Interviewer: What is the target, and where does the binder sit on it?

Designer: The target is a RAMA domain-containing protein from Actinomadura. The binder, a nanobody, is modelled against a set of strands and neighbouring loops, where hydrophobic side chains lie among charged ones.

Interviewer: The target sequence is: MIGFGDDPNSVLRRLAGLNATVSPRVGNRVEDQPNEHKDGKLLPLIEAGRLRAGDMLIWRRPRKKETYRATVTERGCIRLEDGEVFTDPSPAAAKLAGQQTNGWDAWKFDGTKLNDLK

The starting nanobody is: QVQLVESGGGLVQAGGSLRLSCAASGSVTSDDAMGWYRQAPGKQRELVAAISSDKPWGYADSVKGRFTLSRDNAKNTVYLQMNSLKPEDTAVYYCNVMTEKQYWGQGTQVTVSS

Computed backbone of the complex, before any changes:
């Protein structure tokens, strides 16, 4: 059985970063995320010691049978599994849900909503 | 509650290989993400790779093509195969399980001598 790691979800992030001979098929550095250099809304939580860069955030939607994951960047942004970086948790959640979503209530760190870390 | 048992770290010469493993027990299902982070002295902890539903993701750029993360869902165990090791891979490697809560292993030292 060889079912390990076959789905390209996280591999798409790696493949999108293909840099063999540049601009071959995507034409850009899909991994270039200018928001990663900006101060994100989670930065005050990092400065307060409530989060750290690299911490994983999880949003479980049991009724939808969906689980979303993200990481905290060095400047307090949120990076989704596909590599896209958002400065604010709410637009990140809204992208995943396909509708306006309060990311401060949706995303949790270690079982705690981001809103409760403030 | 989740318990993590890490193994496989150690000292290896550059160009060598190591295989880390981490078995999770307790309230863990195959839908929970597992993975590895590493932290070198004086550096921030970084995600090495994670795996969700047998789909690895988040490989650090510096390890792409050299490290392979896989998971045995029946045992809730992940394996990090580390090939072509370089001195810059020297770090403490931490296993991680994310359920509703994050669980961390104690860390295992990987040292790559030149």
């Amino acid at each position: 059985m060889i079912g390990f790691g076959d789905d390209p979800n996280s591999v798409l992030r790696r493949l999108a970063g293909l840099n063999a001979t540049v601009s071959p098929r995507v034409g850009n550095r899909v991994e270039d995320q200018p928001n990663e250099h900006k101060d994100g809304k989670l930065l005050p939580l990092i400065e307060a010691g409530r989060l750290r860069a690299g911490d994983m955030l999880i949003w479980r939607r049991p009724r939808k049978k969906e689980t979303y994951r993200a990481t905290v960047t060095e400047r307090g942004c949120i990076r989704l599994e596909d590599g896209e970086v958002f400065t604010d948790p709410s637009p990140a959640a809204a992208k995943l849900a396909g509708q306006q979503t309060n990311g401060w209530d949706a995303w949790k760190f270690d079982g705690t909503k981001l809103n409760d870390l403030k | 509650q989740v318990q993590l048992v890490e193994s496989g770290g150690g000292l290896v010469q550059a160009g060598g290989s190591l295989r880390l493993s981490c078995a999770a027990s307790g309230s863990v299902t195959s839908d929970d993400a597992m993975g590895w982070y590493r932290q070198a002295p004086g550096k921030q902890r970084e995600l090495v790779a994670a795996i969700s539903s047998d789909k690895p993701w988040g490989y650090a750029d510096s390890v792409k093509g050299r490290f392979t993360l896989s998971r045995d869902n029946a045992k809730n165990t992940v394996y990090l195969q580390m090939n072509s090791l370089k001195p810059e891979d020297t770090a403490v490697y931490y296993c991680n399980v994310m359920t509703e809560k994050q669980y961390w292993g104690q860390g295992t030292q990987v040292t790559v001598s030149s």

How should we read the results?

Designer: All structures and binding effects here are computed predictions, with no laboratory measurement behind them. Numbering runs sequentially along each chain and follows no antibody scheme.

Interviewer: What holds the starting interface together?

Designer: In CDR1, the binder's D31 and A33 contact target R69, while its D32 forms a salt bridge with target R60. In CDR2, S52 and W57 engage target R69 and E81. CDR3 meets target M56, I58 and the loop from F109 to G111. The framework contributes too, with Y37 against target G54 and R45 paired with target D55.

Interviewer: The first variant is D54E/P56V, in CDR2. What happens?

Designer: Neither original residue keeps a steady contact with the target. The predicted effect is negative, and the variant has no reliable placement. Proline restricts the backbone and aspartate often supports turns, so the loop may lose its shape, though neither mutation can be singled out.

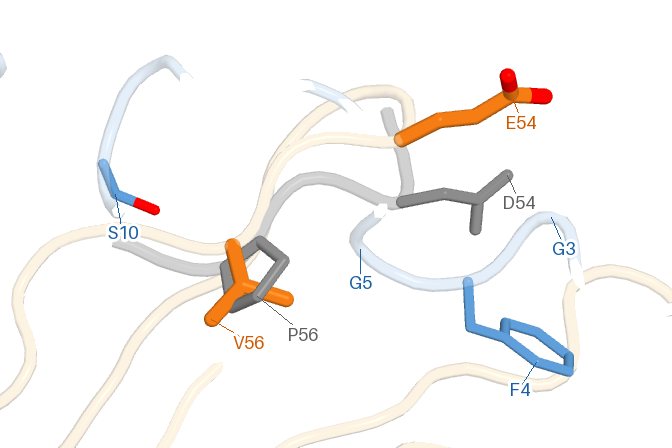
Superposed view of D54E/P56V with target G3, F4, G5 and S10, showing old side chains in gray, new ones in orange and target residues in blue. Throughout, dashed lines are the polar contacts of just the one model drawn; the text goes by what most predictions agree on, which may be fewer bonds.

Interviewer: What about S52T, also in CDR2?

Designer: The serine hydrogen-bonds to target R69 and E81. The predicted effect is neutral, so the starting design stays. In a shifted pose, threonine keeps the bond to R69 and rests against it, but lacks the bond to E81. The added packing may offset that loss.

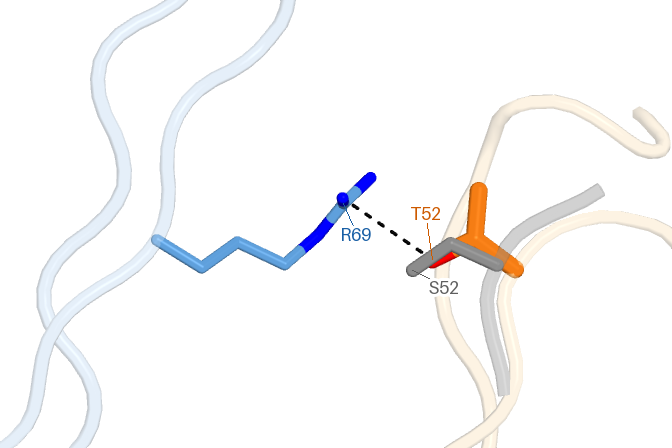
Superposed view of S52T beside target R69.

Interviewer: How does M98A in CDR3 fare?

Designer: The methionine lies against target M56 and I58. The predicted effect is strongly positive, making this the best design so far. Alanine touches the same residues, and the binder shifts. A plausible reading is that methionine is too bulky here, while a methyl group lets the binder settle against the hydrophobic patch.

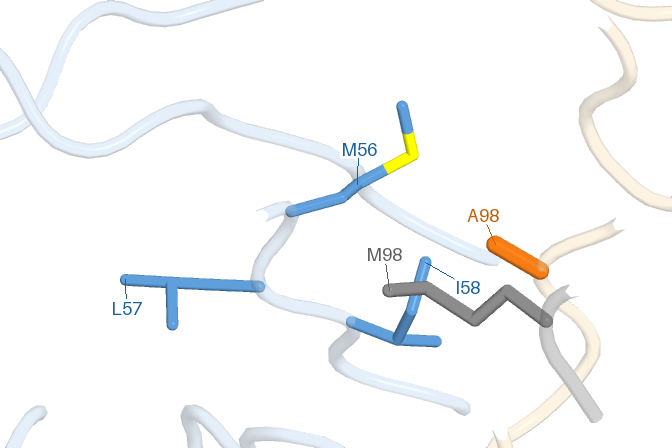
M98A with target M56, L57 and I58.

Interviewer: With M98A carried forward, what does D32L/S52L do?

Designer: In this design, the binder's D32 only grazes target R69, while its S52 lies against R69 and hydrogen-bonds to it and to target E81. The pair has a large negative predicted effect. No dependable pose emerges. Leucines may suit this charged surface poorly, since their side chains cannot hydrogen-bond, but their separate roles are unknown.

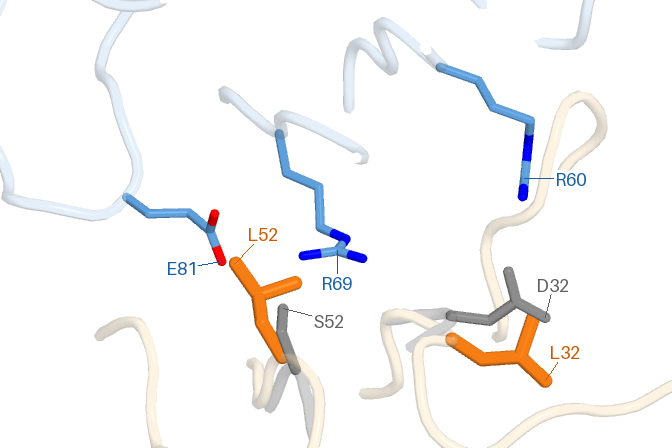
Superposed view of D32L/S52L with target R60, R69 and E81.

Interviewer: And G58Y, in CDR2?

Designer: The glycine has no lasting contact with the target. Here the predicted effect is positive, and G58Y joins M98A in the best design so far. Tyrosine leans on target R79, probably because an aromatic ring suits arginine's flat, charged end. As the pose adjusts, binder L47 reaches target G54, and binder E100 gains a backbone hydrogen bond with target D110. The binder's S52 and W57 give up their hydrogen bonds to target E81.

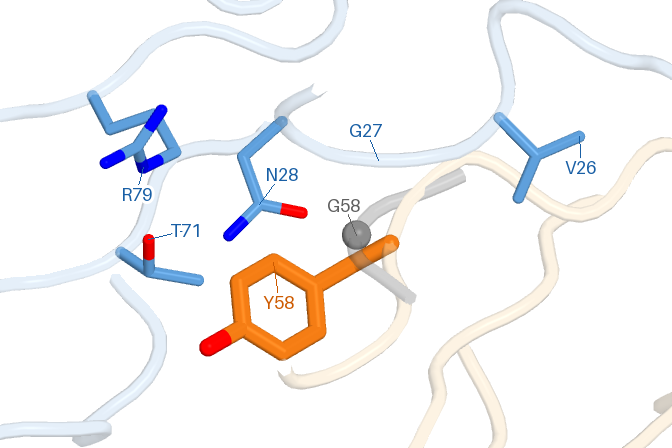
G58Y with target V26, G27, N28, T71 and R79.

Interviewer: What comes of A33V/S52T?

Designer: Binder A33 sits against target M56 and R69, and binder S52 touches and hydrogen-bonds to R69. Together the mutations have a positive predicted effect, and both are kept. Valine retains alanine's partners, threonine contacts R69 and hydrogen-bonds to target E81, and binder W57 now reaches target A70. Slightly larger, branched side chains may fill the space around R69 better. S52T alone is neutral in the starting design, but the surroundings have changed, so neither mutation gets sole credit.

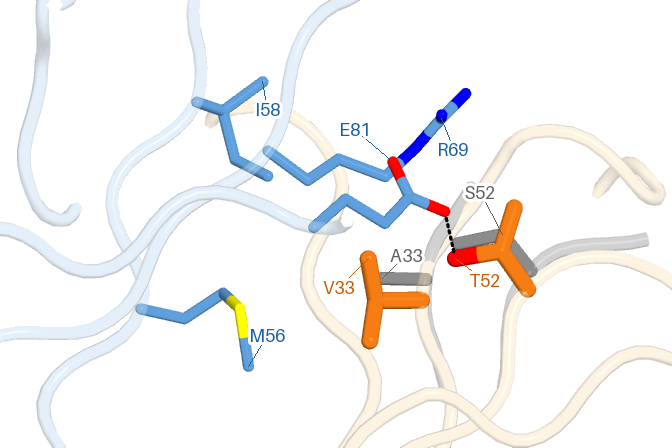
A33V/S52T with target M56, I58, R69 and E81.

Interviewer: The best design so far carries A33V/S52T/G58Y/M98A. What does Y58R do to it?

Designer: The tyrosine now rests against target N28 and R79. Replacing it is negative in the prediction. Arginine hydrogen-bonds to target T71 and the backbone of target L80, and still touches R79, but puts like charges close together. Binder D32 gains a salt bridge with target R60, while binder L47 leaves target G54 and T71 and binder T52 loses its bond to target E81. Repulsion and the missing ring may outweigh the new bonds.

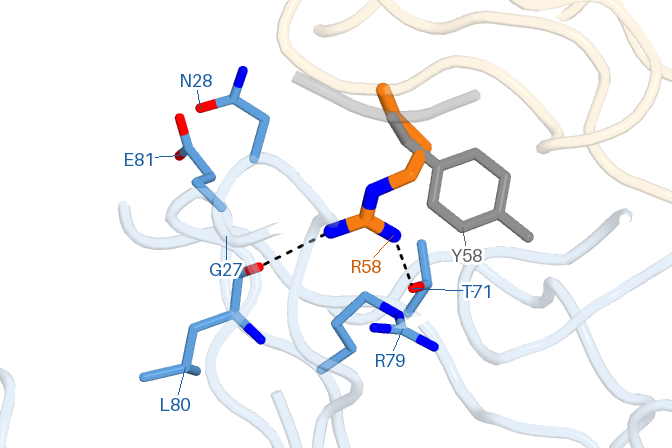
Y58R with target N28, T71, R79, L80 and E81.

Interviewer: How about D31L/Y58M?

Designer: Binder D31 hydrogen-bonds through its backbone to target R69, and binder Y58 lies on target N28 and R79. The predicted effect is sharply negative. Leucine preserves the backbone bond, but methionine hardly reaches R79. Binder R45 stops packing against target R52, and the bond from binder T52 to target E81 disappears. Losing the ring is a plausible cause, although a cost from leucine cannot be excluded.

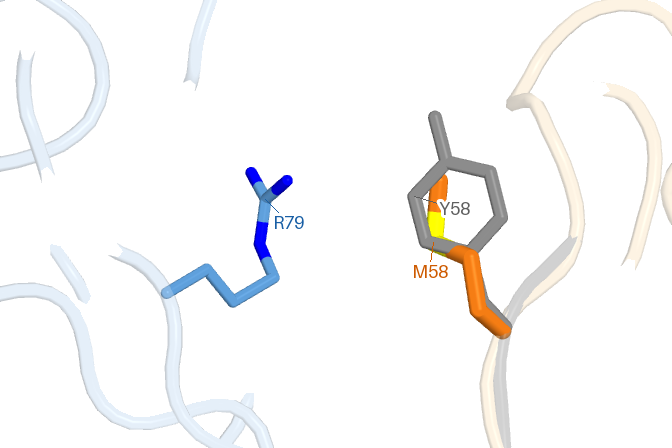
Superposed view of Y58M beside target R79.

Interviewer: What happens with Y58K?

Designer: This exchanges the ring on target N28 and R79 for a flexible, positively charged chain. A large negative effect is predicted. Lysine finds no steady partner and the binder moves, losing its T52 bond to target E81 and its W57 contact with target A70. Lysine probably offers too little flat surface, and its charge may keep it away from R79.

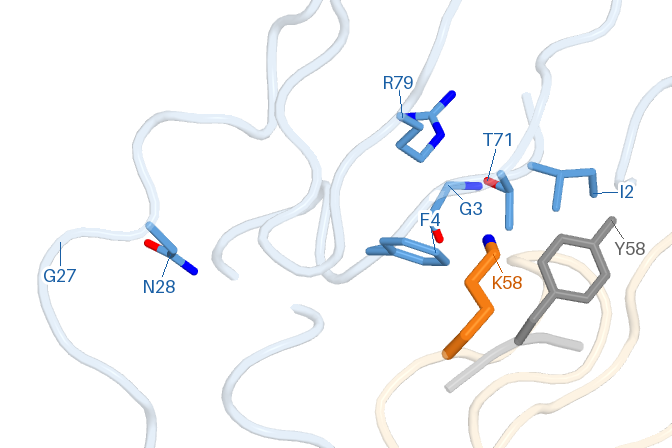
Y58K with target residues including G27, N28, T71 and R79.

Interviewer: And the opposite charge, Y58E?

Designer: Again the residue replaced is the tyrosine against target N28 and R79. The predicted effect is strongly negative. That is despite glutamate forming a salt bridge with R79 and a hydrogen bond to target T71. Binder L47 comes off T71, and binder T52 loses its bond to target E81. Complementary charge apparently cannot stand in for the ring's packing.

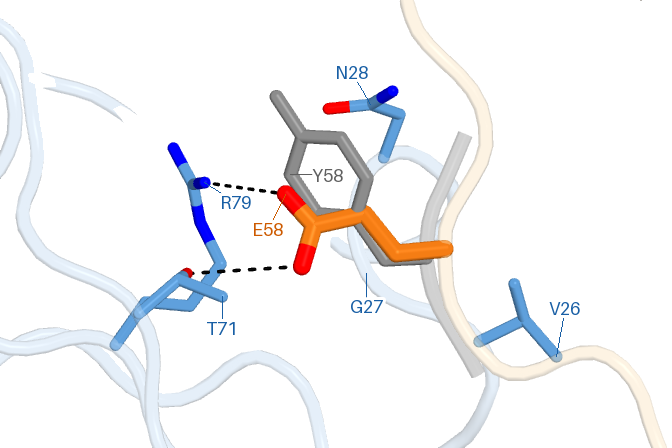
Y58E with target V26, G27, N28, T71 and R79.

Interviewer: What does Y59D do, one position along in CDR2?

Designer: This tyrosine hydrogen-bonds through its backbone to target N28. The mutation comes out heavily negative in the prediction. The pose shifts, leaving aspartate just brushing target T21, V22 and S23. Binder L47 loses target G54 and T71, and binder T52 its bond to target E81. The large ring may help support this part of the nanobody in a way a short, charged side chain cannot.

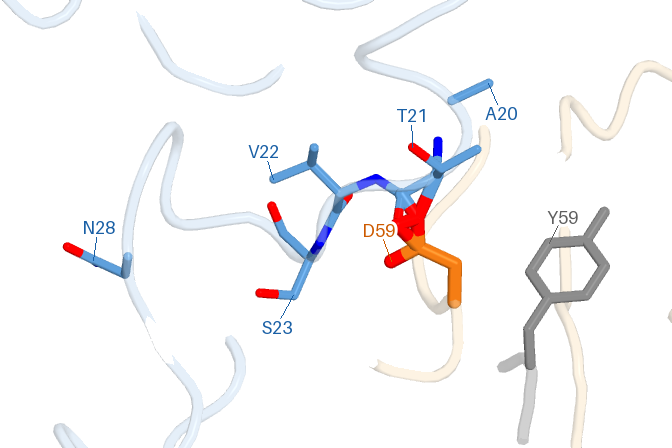
Y59D with target A20, T21, V22, S23 and N28.

Interviewer: How does D31N in CDR1 compare?

Designer: The aspartate's link to target R69 is a backbone hydrogen bond. The predicted effect is essentially nil, and the mutation is not kept. Asparagine makes the same bond, suggesting that the charge is dispensable. Binder L47 loses target G54, binder W57 loses target A70, and binder T52 no longer bonds to target E81, so such losses need not be costly in themselves.

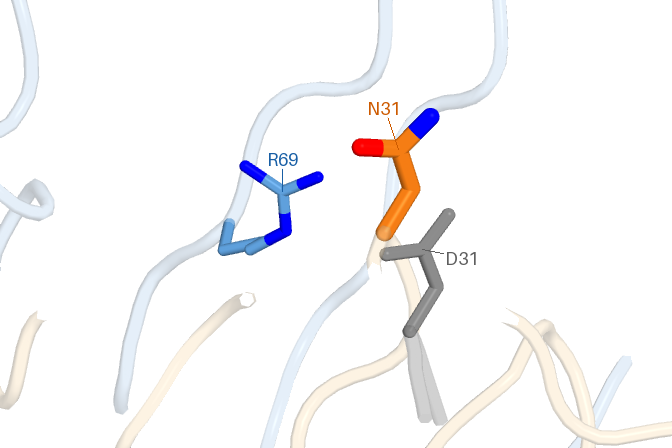
D31N beside target R69.

Interviewer: What about Y58G, which restores the starting residue?

Designer: It removes the side chain lying on target N28 and R79. The effect is predicted to be negative. Glycine makes no stable contact, binder L47 leaves target G54 and T71, and binder W57 leaves target A70, although binder K101 picks up target D110. This supports the idea that the ring itself contributes.

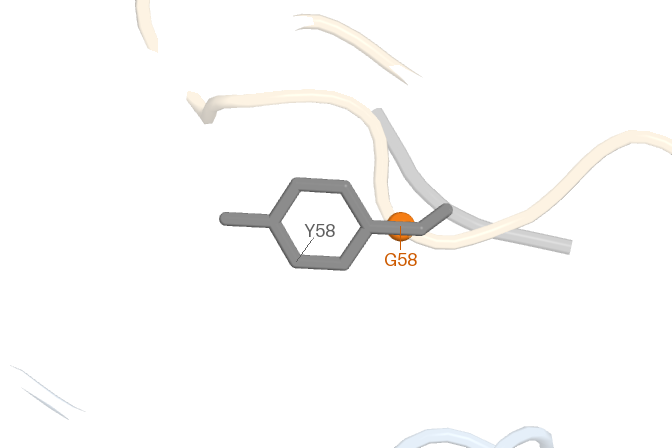
Superposed view of Y58G, with no target residue near enough to draw.

Interviewer: And Y59W?

Designer: The original tyrosine has that backbone bond to target N28. The prediction is about unchanged, so tyrosine stays. Tryptophan has no persistent target contact, and the binder's L47 and W57 lose the same packing as with Y58G. The contacts do not explain why this is tolerated. Set beside Y59D, it suggests that aromatic bulk matters more here than the bond to N28.

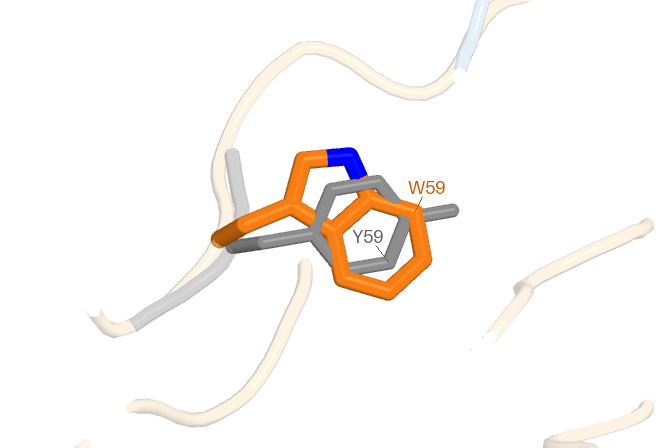
Superposed view of Y59W, with no target residue within drawing range.

Interviewer: What is the result for D31E?

Designer: Aspartate meets target R69 through its backbone. The predicted effect is neutral, and the mutation is not carried forward. Glutamate keeps that bond and adds a salt bridge with R69. The attraction may be cancelled by the cost of shedding water and holding a longer side chain still.

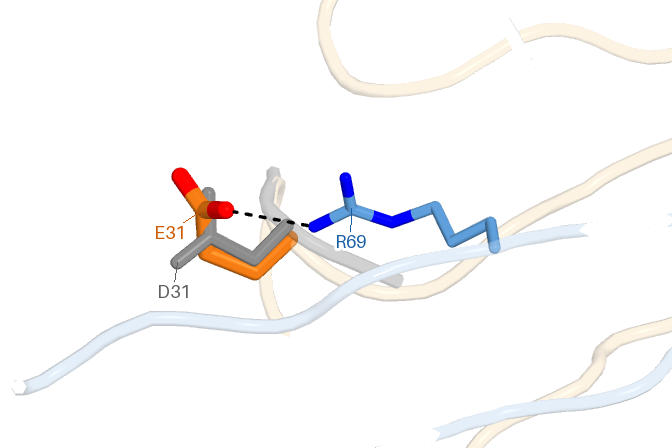
D31E beside target R69.

Interviewer: How does P56L in CDR2 turn out?

Designer: The proline makes no steady contact with the target. Its replacement has a strongly negative predicted effect, and the binder cannot be placed with confidence. Along with D54E/P56V, this suggests that proline shapes the loop, perhaps positioning the binder's neighbouring W57 and Y58.

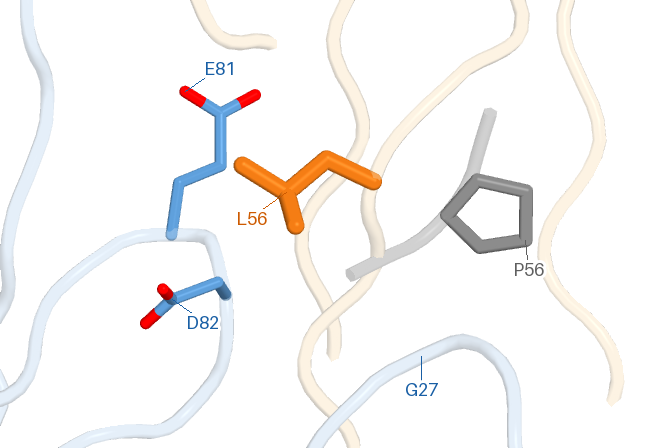
Superposed view of P56L with target G27, E81 and D82.

Interviewer: What about Y58L?

Designer: A branched hydrophobic group replaces the ring against target N28 and R79. The predicted effect is negative, by a wide margin. Leucine holds no target contact. Binder W57 gains a hydrogen bond to the backbone of target E81, but binder T52 loses its bond to E81, and binder L47 parts from target G54 and T71. Hydrophobicity alone seems insufficient without tyrosine's reach and flat shape.

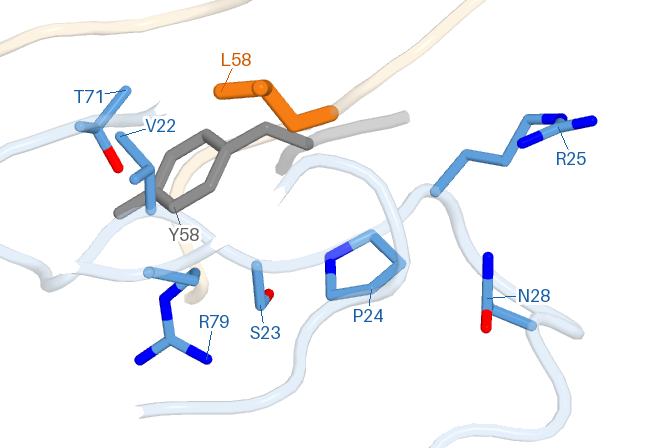
Y58L with target residues including R25, N28, T71 and R79.

Interviewer: And Y58S/Y59S?

Designer: Binder Y58 lies against target N28 and R79, and the backbone of binder Y59 bonds to N28. The prediction shows a large negative effect. The nanobody adopts a different pose, in which its S58 only skims target E81 and its S59 has no steady partner. Removing both rings probably takes away support for the earlier pose, though the share of each is unresolved.

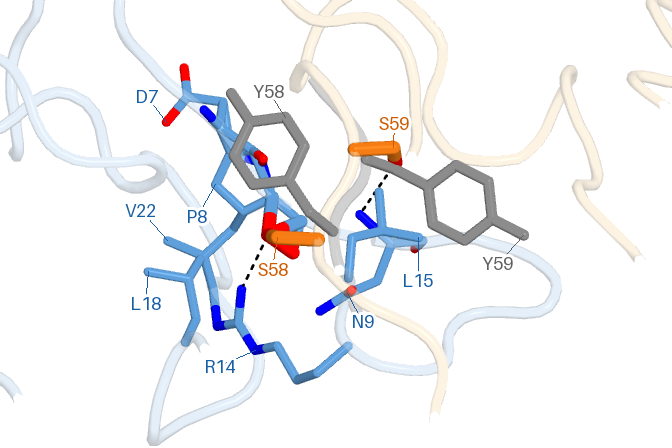
Superposed view of Y58S/Y59S with target residues including D7, P8, N9, R14 and L15.

Interviewer: What does T52A do?

Designer: The threonine contacts target R69 and hydrogen-bonds to target E81. Its predicted effect is negative. Alanine still touches R69 but has no hydroxyl for E81. The pose shifts, with binder D32 gaining a salt bridge to target R60 and binder L47 leaving target T71. A small hydroxyl-bearing residue seems to fit best, although D31N suggests that the E81 bond alone is not the explanation.

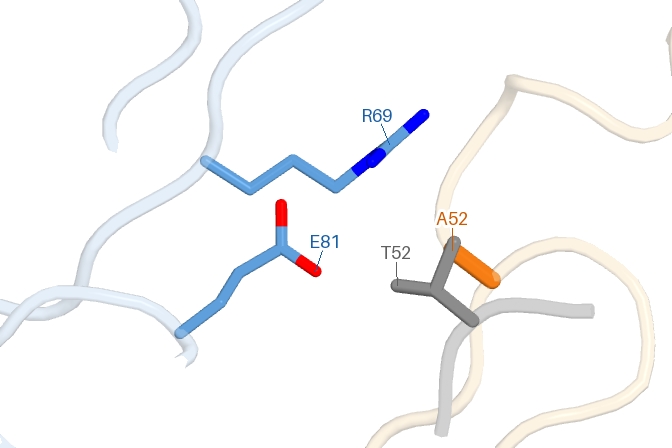
T52A with target R69 and E81.

Interviewer: Which design is best overall?

Designer: The one carrying A33V/S52T/G58Y/M98A. Relative to the start, the predicted effect on binding is strongly positive, and the interface is modelled with confidence.

Its sequence is: QVQLVESGGGLVQAGGSLRLSCAASGSVTSDDVMGWYRQAPGKQRELVAAITSDKPWYYADSVKGRFTLSRDNAKNTVYLQMNSLKPEDTAVYYCNVATEKQYWGQGTQVTVSS

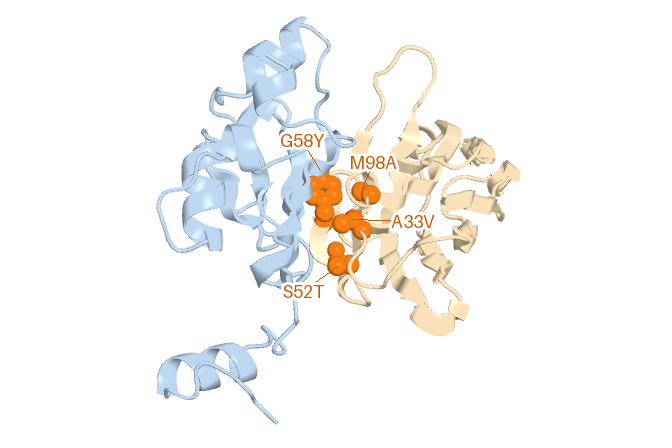
The whole final complex, with the target in pale blue, the binder in pale orange and side chains that differ from the start as orange spheres.

Interviewer: So what does this target want from a binder?

Designer: The predictions favor compact side chains against target M56, I58 and R69: alanine at binder position 98, and valine at 33 together with threonine at 52. They favor tyrosine at binder position 58, against target N28 and R79, along with proline at binder position 56 and an aromatic residue at 59, both probably for structural support. Binder position 31 works through its backbone and accepts aspartate, asparagine or glutamate.

The modelled interface also rests on binder W57, which spans target M56, R69, A70, T71 and E81. The binder's E100 and Q102 hold the target loop from K108 to G111, and its framework residues Y37, R45 and L47 meet the region around target G54 and D55. No variant changes these positions, so their preferences are unknown.

The predictions argue against methionine's bulk at binder position 98, alanine at 52, leucines at 32 and 52 together, replacing the proline at 56, aspartate at 59, and charged, aliphatic or tiny substitutes at 58. On this surface, they favor a well-fitting shape over an extra salt bridge.